# A minibinder against Clostridium shikimate kinase

The starting design is a 64-residue minibinder with three helices, set against shikimate kinase from Clostridium.

Target: MKKNIILIGMPGCGKTTLGKSLSKNLNMKFYDLDEYIEKRCNKSIKDIFKDGEEVFRNIESEALREVCKNEGCIIASGGGIIKKQSNIDIMKNSGVVIFIDRPLKNILQDIKIENRPVLNEGKEKLWELYNKRYALYMKSCHYRLENLKDENEALKGLLDIISQHINIFEI

Starting design: MDNYGLSEEEVKIIKELILSSYEGNKEEYKDPEEKKEFQDFFIDLFRDEGENYVLVIEDIFDEL

Predicted starting complex, target first:
């Protein structure tokens, strides 16, 4: 049976972009979990959150279970997927979990706010959020890909992880 | 603008982050699809802190 490939990481780390590129390279179906949730509910993520965070988290877990029943798919998850242990268990039972590790500094440079001095307190808040999630990503993944450069270098590293460590696929 | 139960300091921090992103990306913010991508980024960063953060971010983006 073909295992799924599940990508976890911070918003802006490249999960969706790399997932689509990997999908094209491996000829595997791609799911963006937040996009799947929006279609399933016919509502945006922000509108679902207006009913409460717990409502969203339950919907997120249900959507994850549905998508993870597929075989040989690439799944990009939302940034908070790792907050529930049951989600981690679902992902690891269905496939290989890869943490896309783009450092917060690089993410902030990508959106052009890294070097703005007025943001000292805002940057401290972002580092607090990042540090909370980073430990959970590291505990939750089978493999970590450092995304320090451009998309092409990250895709190469991702393909290398897949080819070097796994008989995930019968190729 | 309603603070939705957040402190004035918390709202100021979020607003400064978003306005700095706007100032750095003015041309991109003119495209509704790119503006939505920035909004979704900030929502995903903060939504785990509570739904009131999502509401504040939505109100800030509505004024941009």
């Amino acid at each position: 049976m073909k295992k799924n490939i599940i990508l976890i990481g911070m918003p802006g780390c490249g999960k969706t972009t790399l997932g689509k590129s990997l999908s094209k390279n491996l000829n595997m179906k791609f799911y963006d979990l937040d996009e799947y949730i929006e279609k399933r509910c016919n509502k945006s993520i922000k509108d679902i959150f207006k009913d409460g965070e717990e409502v969203f988290r339950n919907i997120e877990s249900e959507a994850l279970r549905e998508v993870c029943k597929n075989e040989g798919c690439i799944i990009a998850s939302g940034g908070g997927i790792i907050k529930k242990q049951s989600n981690i268990d679902i992902m690891k039972n269905s496939g290989v979990v890869i943490f896309i590790d783009r450092p917060l500094k690089n993410i902030l440079q990508d959106i052009k706010i890294e070097n703005r001095p007025v943001l000292n307190e805002g940057k401290e808040k972002l580092w607090e959020l990042y540090n909370k999630r980073y430990a959970l990503y590291m505990k939750s993944c089978h493999y970590r890909l450092e995304n320090l450069k451009d998309e092409n270098e990250a895709l190469k590293g991702l393909l290398d992880i897949i080819s070097q460590h796994i008989n995930i696929f019968e190729i | 603008m309603d603070n939705y139960g957040l402190s004035e300091e918390e709202v100021k921090i979020i607003k400064e982050l978003i306005l700095s992103s706007y100032e750095g990306n003015k041309e991109e913010y003119k495209d509704p699809e790119e503006k939505k991508e920035f909004q979704d980024f900030f929502i995903d960063l903060f939504r785990d802190e509570g739904e009131n953060y999502v509401l504040v971010i939505e109100d800030i983006f509505d004024e941009l």

Helix 1 lies along the target's stretch from Ile111 to Leu126. Helix 2 runs past target Pro11 toward Arg57 and Arg133, and helix 3 meets target Lys46, Phe49 and Lys50.

Every structure and binding outcome here is a prediction, with no measurement behind it. Each round edits the best design so far, called the template. Edits always refer to binder residues.

## Helix 2 and the flanking helices

Round 1 makes Arg47Leu and Asp48Lys. Arg47 pairs with target Asp34 and lies against Phe49 and Phe56, while Asp48 forms salt bridges with target Arg57 and Arg133. Do these edits weaken or strengthen the predicted association?

Result: They weaken it greatly, and no reliable pose emerges. A lysine facing arginines would plausibly be repelled, though the edits cannot be separated.

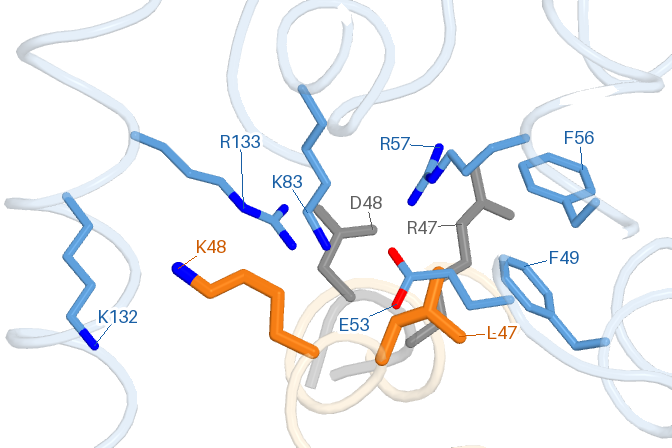
Asp48Lys and Arg47Leu near target Phe49, Arg57 and Arg133, with old side chains gray, new ones orange and target residues blue. Dashes in these pictures mark polar contacts in a single prediction; the description keeps to bonds found in a majority of the models.

Round 2 makes Glu16Ile, Ser20Trp, Phe41Leu and Asp44Ser. Glu16 grazes target Leu119, and Ser20 hydrogen-bonds to target Arg116. Phe41 and Asp44 both meet target Pro11, with Phe41 also covering Ile107 and Ile111. Is this variant a weaker or stronger predicted partner?

Result: Far weaker, it appears, with its placement uncertain. Lost aromatic packing or crowding by tryptophan could be responsible.

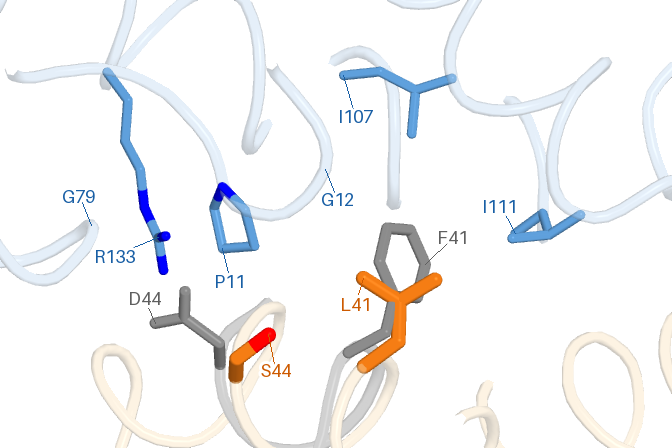
Phe41Leu and Asp44Ser beside target Pro11, Ile107 and Ile111.

Round 3 makes Asp44Lys alone. Asp44 rests on target Pro11 and has a backbone hydrogen bond with target Arg133. True or false: predicted binding changes very little.

Result: False; it improves, and this becomes the template. Lys44 keeps the Pro11 contact without the hydrogen bond, while binder Asp48 gains a bond to the backbone of target Gly80 and binder Glu49 pairs with target Arg133. The benefit may come from these neighbours settling differently.

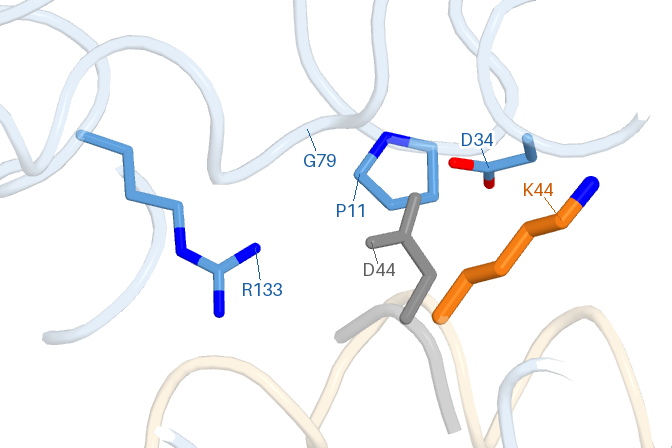
Asp44Lys near target Pro11, Asp34 and Arg133.

Round 4 makes Glu16Asp, Phe46Tyr, Glu49Val and Glu58Ile. Glu16 is peripheral, and Phe46 lies on target Leu126 and Leu129. Glu49 pairs with target Lys132 and Arg133, and Glu58 with target Lys46 and Lys50. Does the modelled association weaken or strengthen?

Result: It does neither, so the template stays. Tyr46 hydrogen-bonds to target Glu124, and Val49 nestles against target Lys125, Leu126 and Leu129. These contacts may offset the lost salt bridges.

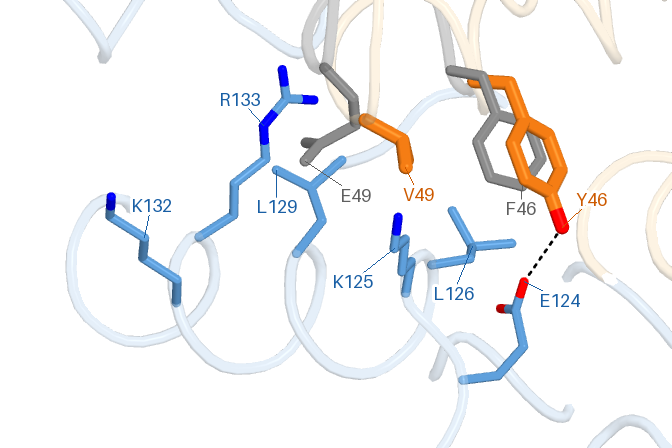
Glu49Val and Phe46Tyr beside target Glu124, Leu126 and Leu129.

Round 5 makes Met1Glu and Arg47Asp. Met1 has no lasting contact, while Arg47 pairs with target Asp34 and touches Ile45 and Phe49. Is the variant expected to be a weaker or stronger partner?

Result: Weaker, and it is set aside. Asp47 pairs with target Arg57 and Arg133 but loses Ile45, and binder Asp48 loses its hydrogen bonds to target Gly80 and Lys83. The adjacent acids may compete for the same arginines.

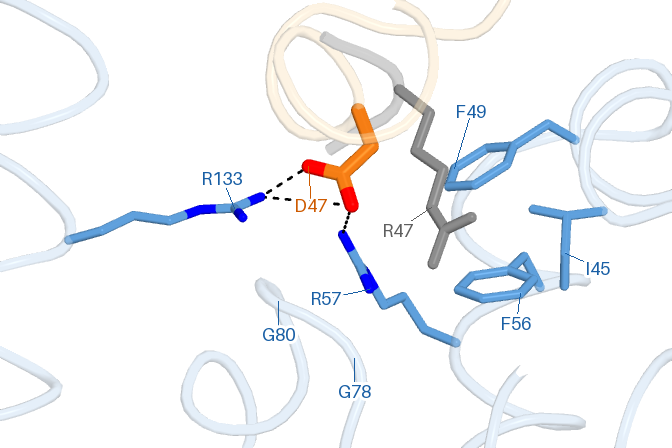
Arg47Asp among target Ile45, Phe49, Arg57 and Arg133.

Round 6 makes Ser20His, Gly24His, Lys44Asn and Asp48Met. Ser20 bonds to the backbone of target Glu114, which Gly24 skims. Lys44 touches target Pro11, and Asp48 bridges target Arg57 and Arg133. True or false: computed binding changes very little.

Result: False; it deteriorates sharply, leaving no dependable pose. Removing the charge at 48 is one plausible cause among the four edits.

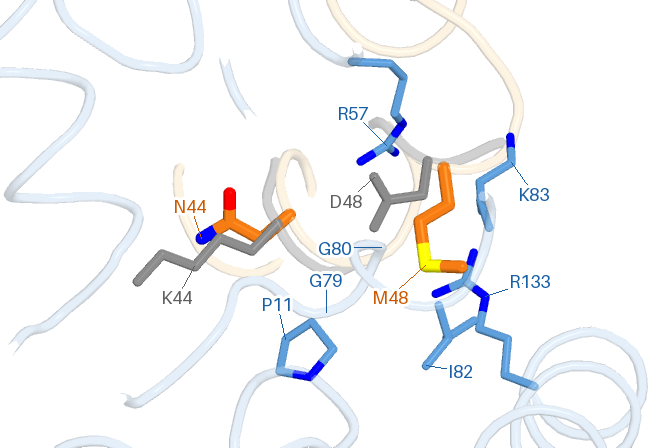
Asp48Met and Lys44Asn near target Pro11, Arg57 and Arg133.

Round 7 makes Glu9Lys, Leu17Ile, Arg47Met and Glu58Asp. Glu9 sits near the like-charged target Glu121, and Leu17 touches target Gly122 and Leu126. Arg47 pairs with target Asp34, and Glu58 with target Lys46 and Lys50. Do the edits weaken or strengthen the predicted association?

Result: They strengthen it, and all four enter the template. Lys9 turns repulsion into a salt bridge, and Met47 spreads over target Ile45, Phe49 and Phe56, leaving Asp34 to binder Lys44. Ile17 and Asp58 keep their predecessors' main partners. Better charge matching and hydrophobic packing probably both help.

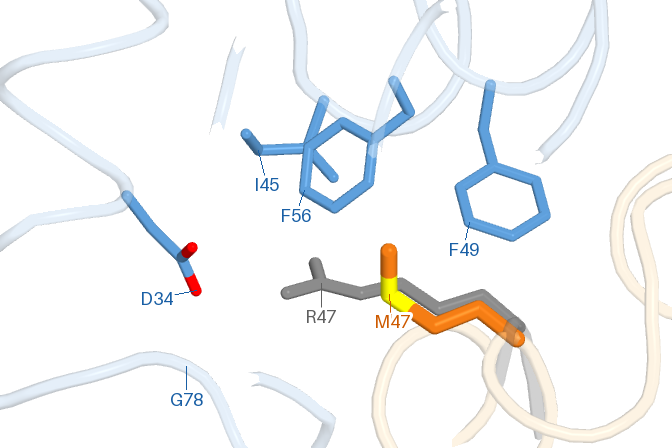
Arg47Met beside target Asp34, Ile45, Phe49 and Phe56.

## The middle of helix 2 and its surroundings

Round 8 makes Leu45Asn alone. Leu45 leans on target Leu129. Is this a weaker or stronger predicted partner?

Result: Weaker, it appears, so leucine stays. Asn45 touches target Pro11 instead of Leu129. A polar amide is probably a poor match for this nonpolar surface.

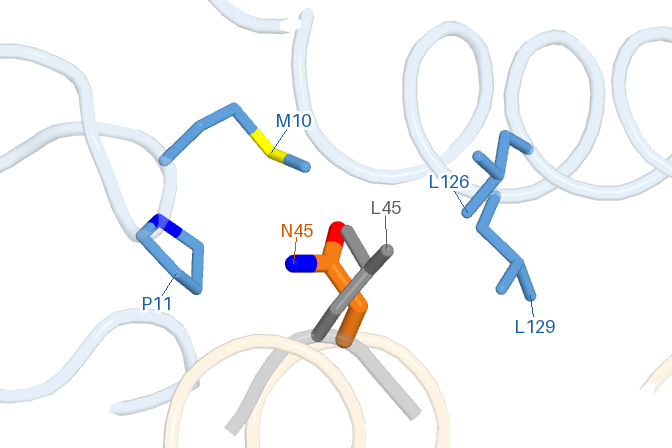
Leu45Asn near target Pro11, Leu126 and Leu129.

Round 9 makes Gly24Asn, Ile43Met, Leu45Ile and Met47Leu. Gly24 skims target Lys112, Ile43 meets target Lys46, Leu45 meets target Leu129, and Met47 covers target Ile45, Phe49 and Phe56. True or false: modelled binding changes very little.

Result: False; it deteriorates, even though Asn24 bonds to the backbone of target Lys112. Met43 shifts to target Ile45, which Leu47 no longer reaches, and the edited position 45 trades target Leu129 for Pro11. Shape may matter here as well as hydrophobicity.

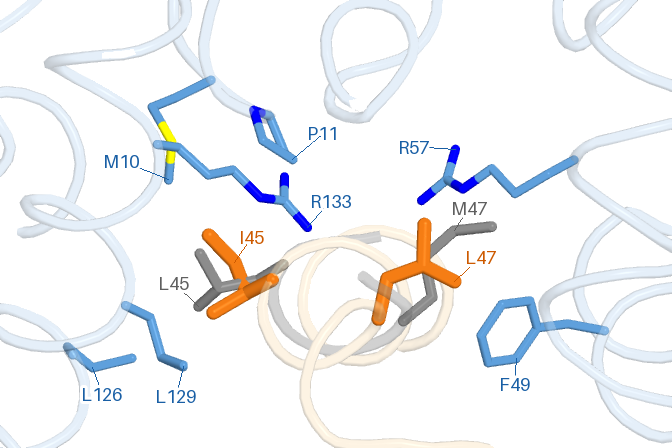
Met47Leu and Leu45Ile near target Pro11, Phe49 and Leu129.

Round 10 makes Glu23Arg, Glu28Asp, Ile43Val and Lys44Arg. Glu23 brushes target Arg116, Glu28 pairs with target Lys112, and Ile43 touches target Lys46. Lys44 meets target Pro11 and Asp34. Does the predicted association weaken or strengthen?

Result: It does neither, and the template is unchanged. Val43 and Arg44 preserve the old contacts, while Arg23 and Asp28 make no steady ones. The Lys112 salt bridge seems dispensable in this combination.

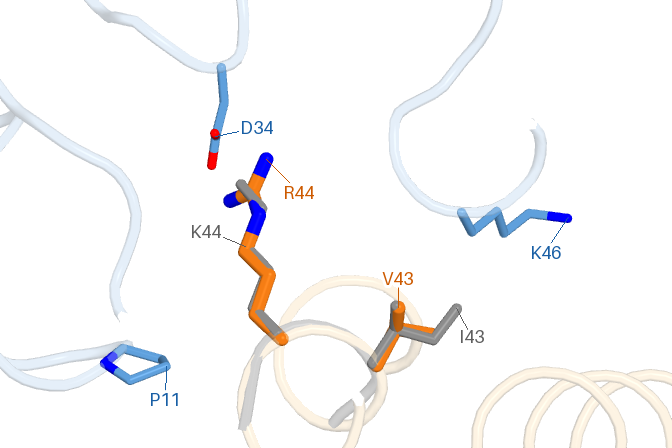
Lys44Arg and Ile43Val beside target Pro11, Asp34 and Lys46.

Round 11 makes Asn25Asp, Phe41Met, Glu49Met and Asp58Glu. Asn25 bonds to the backbone of target Ile111, and Phe41 covers target Pro11, Ile107 and Ile111. Glu49 pairs with target Lys132 and Arg133, and Asp58 with target Lys46 and Lys50. Is the variant expected to be a weaker or stronger partner?

Result: Far weaker, with no trustworthy pose. Earlier variants tolerate Glu58 and a nonpolar residue at 49, so suspicion falls on losing the amide at 25 or the ring at 41.

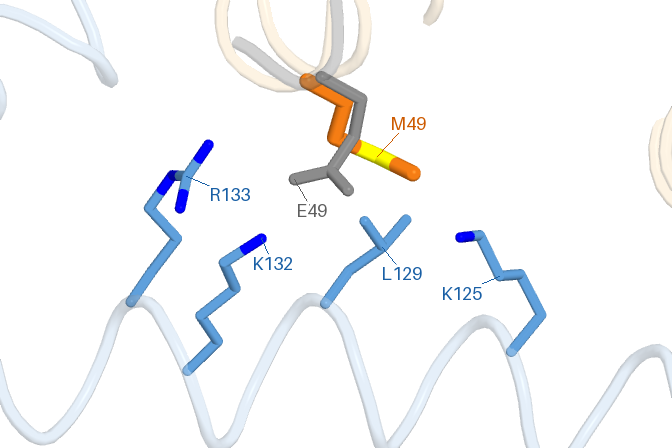
Glu49Met, laid onto the earlier design's pose, near target Leu129, Lys132 and Arg133.

Round 12 makes Gln39Met and Lys44Glu. Gln39 hardly reaches target Lys46, while Lys44 touches target Pro11 and pairs with Asp34. True or false: predicted binding changes very little.

Result: False; it improves, and both edits join the template. Met39 settles against target Lys46. Glu44 pairs with target Lys15 and hydrogen-bonds to the backbone of Gly79, despite lying near the like-charged Asp34. With charges of both signs nearby, reach may matter more than sign at 44, though Met39 may share the credit.

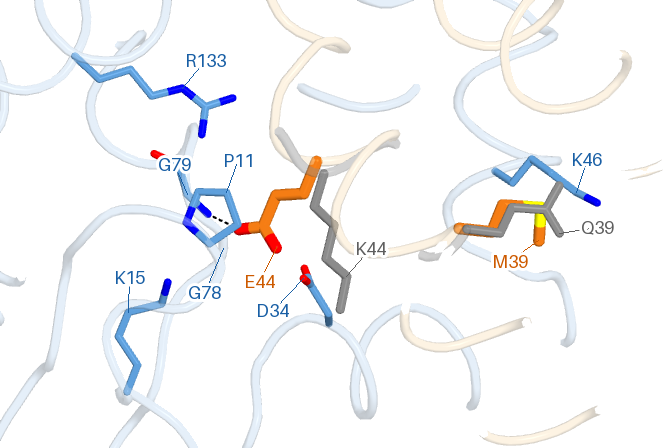
Lys44Glu and Gln39Met near target Lys15, Asp34, Lys46 and Gly79.

## Contacts along helices 1, 2 and 3

Round 13 makes Ser20Lys, Leu45Met, Val54Glu and Asp58Tyr. Ser20 has a backbone bond with target Arg116, and Leu45 touches target Pro11 and Leu129. Val54 rests on target Lys46 and Phe49, and Asp58 pairs with target Lys46 and Lys50. Does the modelled association weaken or strengthen?

Result: It weakens greatly. Met45 reaches target Met10 and Leu126 but leaves Leu129, Lys20 has no lasting contact, Glu54 keeps only target Phe49, and Tyr58 forms no salt bridge. These scattered losses probably add up.

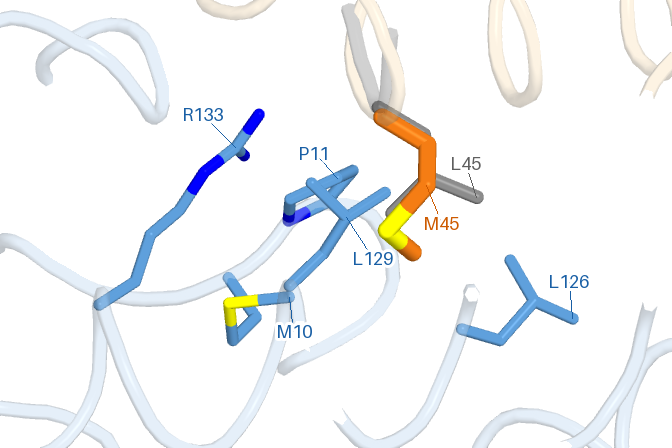
Leu45Met among target Met10, Pro11, Leu126 and Leu129.

Round 14 makes Glu16Asp alone. In this template, Glu16 rests against target Leu119. Is the variant a weaker or stronger predicted partner?

Result: Weaker, it appears, so glutamate stays. The shorter Asp16 only grazes target Val118 and Leu119, and binder Glu44 loses its salt bridge to target Lys15. The same edit may pass unnoticed in round 4 because Glu16 makes little contact there.

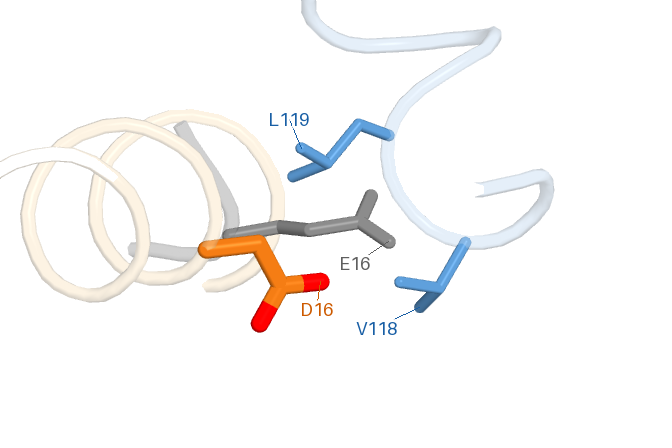
Glu16Asp beside target Val118 and Leu119.

Round 15 makes Phe46Leu alone. Phe46 lies against target Lys125 and Leu129. True or false: computed binding changes very little.

Result: False; it deteriorates. Leu46 keeps only target Leu129, which binder Leu45 stops touching. A broad ring likely fills this spot better, consistent with tyrosine being tolerated in round 4.

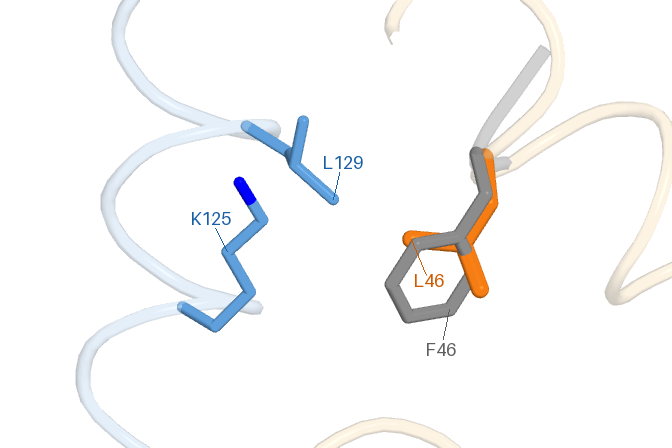
Phe46Leu beside target Lys125 and Leu129.

Round 16 makes Glu16Lys, Gly24Arg, Phe46Lys and Asp48Gln. Glu16 touches target Leu119, Gly24 skims target Lys112 and Arg116, Phe46 meets target Lys125 and Leu129, and Asp48 bridges target Arg57 and Arg133. Do the edits weaken or strengthen the predicted association?

Result: They weaken it severely, and no convincing pose remains. Every edit makes the binder more positive against a surface rich in lysine and arginine, so repulsion is a likely contributor.

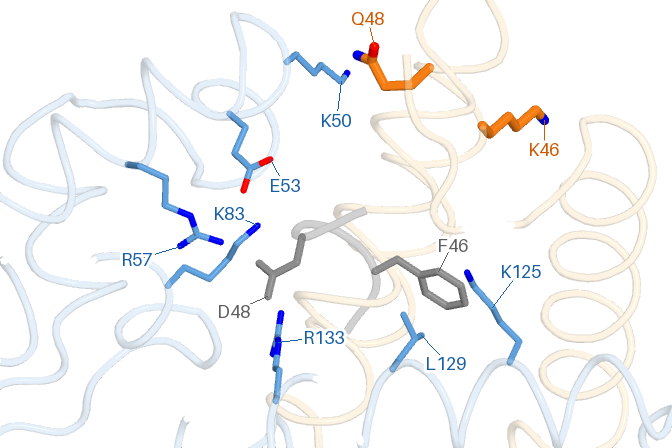
Asp48Gln and Phe46Lys, laid onto the earlier design's pose, near target Arg57, Lys125, Leu129 and Arg133.

Round 17 makes Ser20Asp, Met47Asp, Val54Lys and Asp58Lys. Ser20 has its backbone bond with target Arg116, and Met47 covers target Phe49 and Phe56. Val54 touches target Lys46 and Phe49, and Asp58 pairs with target Lys46 and Lys50. Is the variant expected to be a weaker or stronger partner?

Result: Far weaker. Asp47 pairs with target Arg57, Lys83 and Arg133 but leaves the aromatic rings and sits near Glu53. Asp20 loses the Arg116 bond, Lys54 keeps only target Phe49, and Lys58 faces the like-charged target Lys50. The new salt bridges apparently cannot repay these costs.

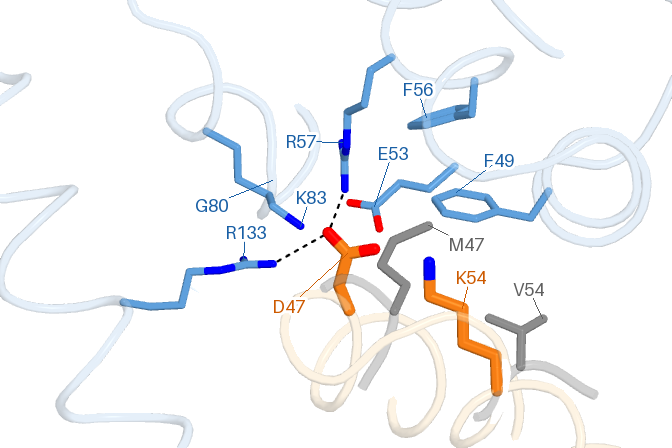
Met47Asp and Val54Lys near target Phe49, Glu53, Phe56 and Arg57.

## The whole interface

The best design comes from round 12 and differs from the start by Glu9Lys, Leu17Ile, Gln39Met, Asp44Glu, Arg47Met and Glu58Asp. Its interface is confidently modelled, and its predicted binding is far better than the starting design's.

Final design: MDNYGLSEKEVKIIKEIILSSYEGNKEEYKDPEEKKEFMDFFIELFMDEGENYVLVIDDIFDEL

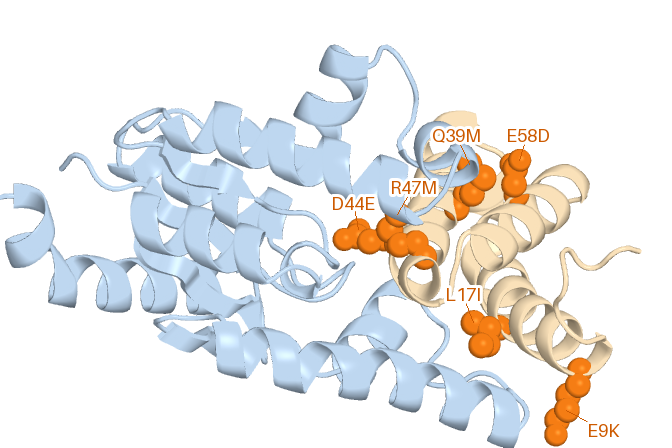
The final complex, with the target pale blue, the binder pale orange and side chains that differ from the start as orange spheres.

What does this target want from a binder? The predictions favor a largely nonpolar face on helix 2. Single edits support leucine at 45 and an aromatic ring at 46, both against target Leu129. Combined edits suggest phenylalanine at 41, over target Pro11 and Ile111, and methionine at 47, over target Phe49 and Phe56.

Around that face, they favor well-placed charges: aspartate at 48 for target Arg57 and Arg133, an acid at 58 for target Lys46 and Lys50, and lysine at 9 for target Glu121. Position 44 accepts long side chains of either charge, and glutamate suits 16 better than aspartate.

They argue against aspartate at 47 and added positive charge facing the target's basic patches. Every variant that replaces Ser20, Phe41 or Asp48 also fares far worse, although none isolates those positions.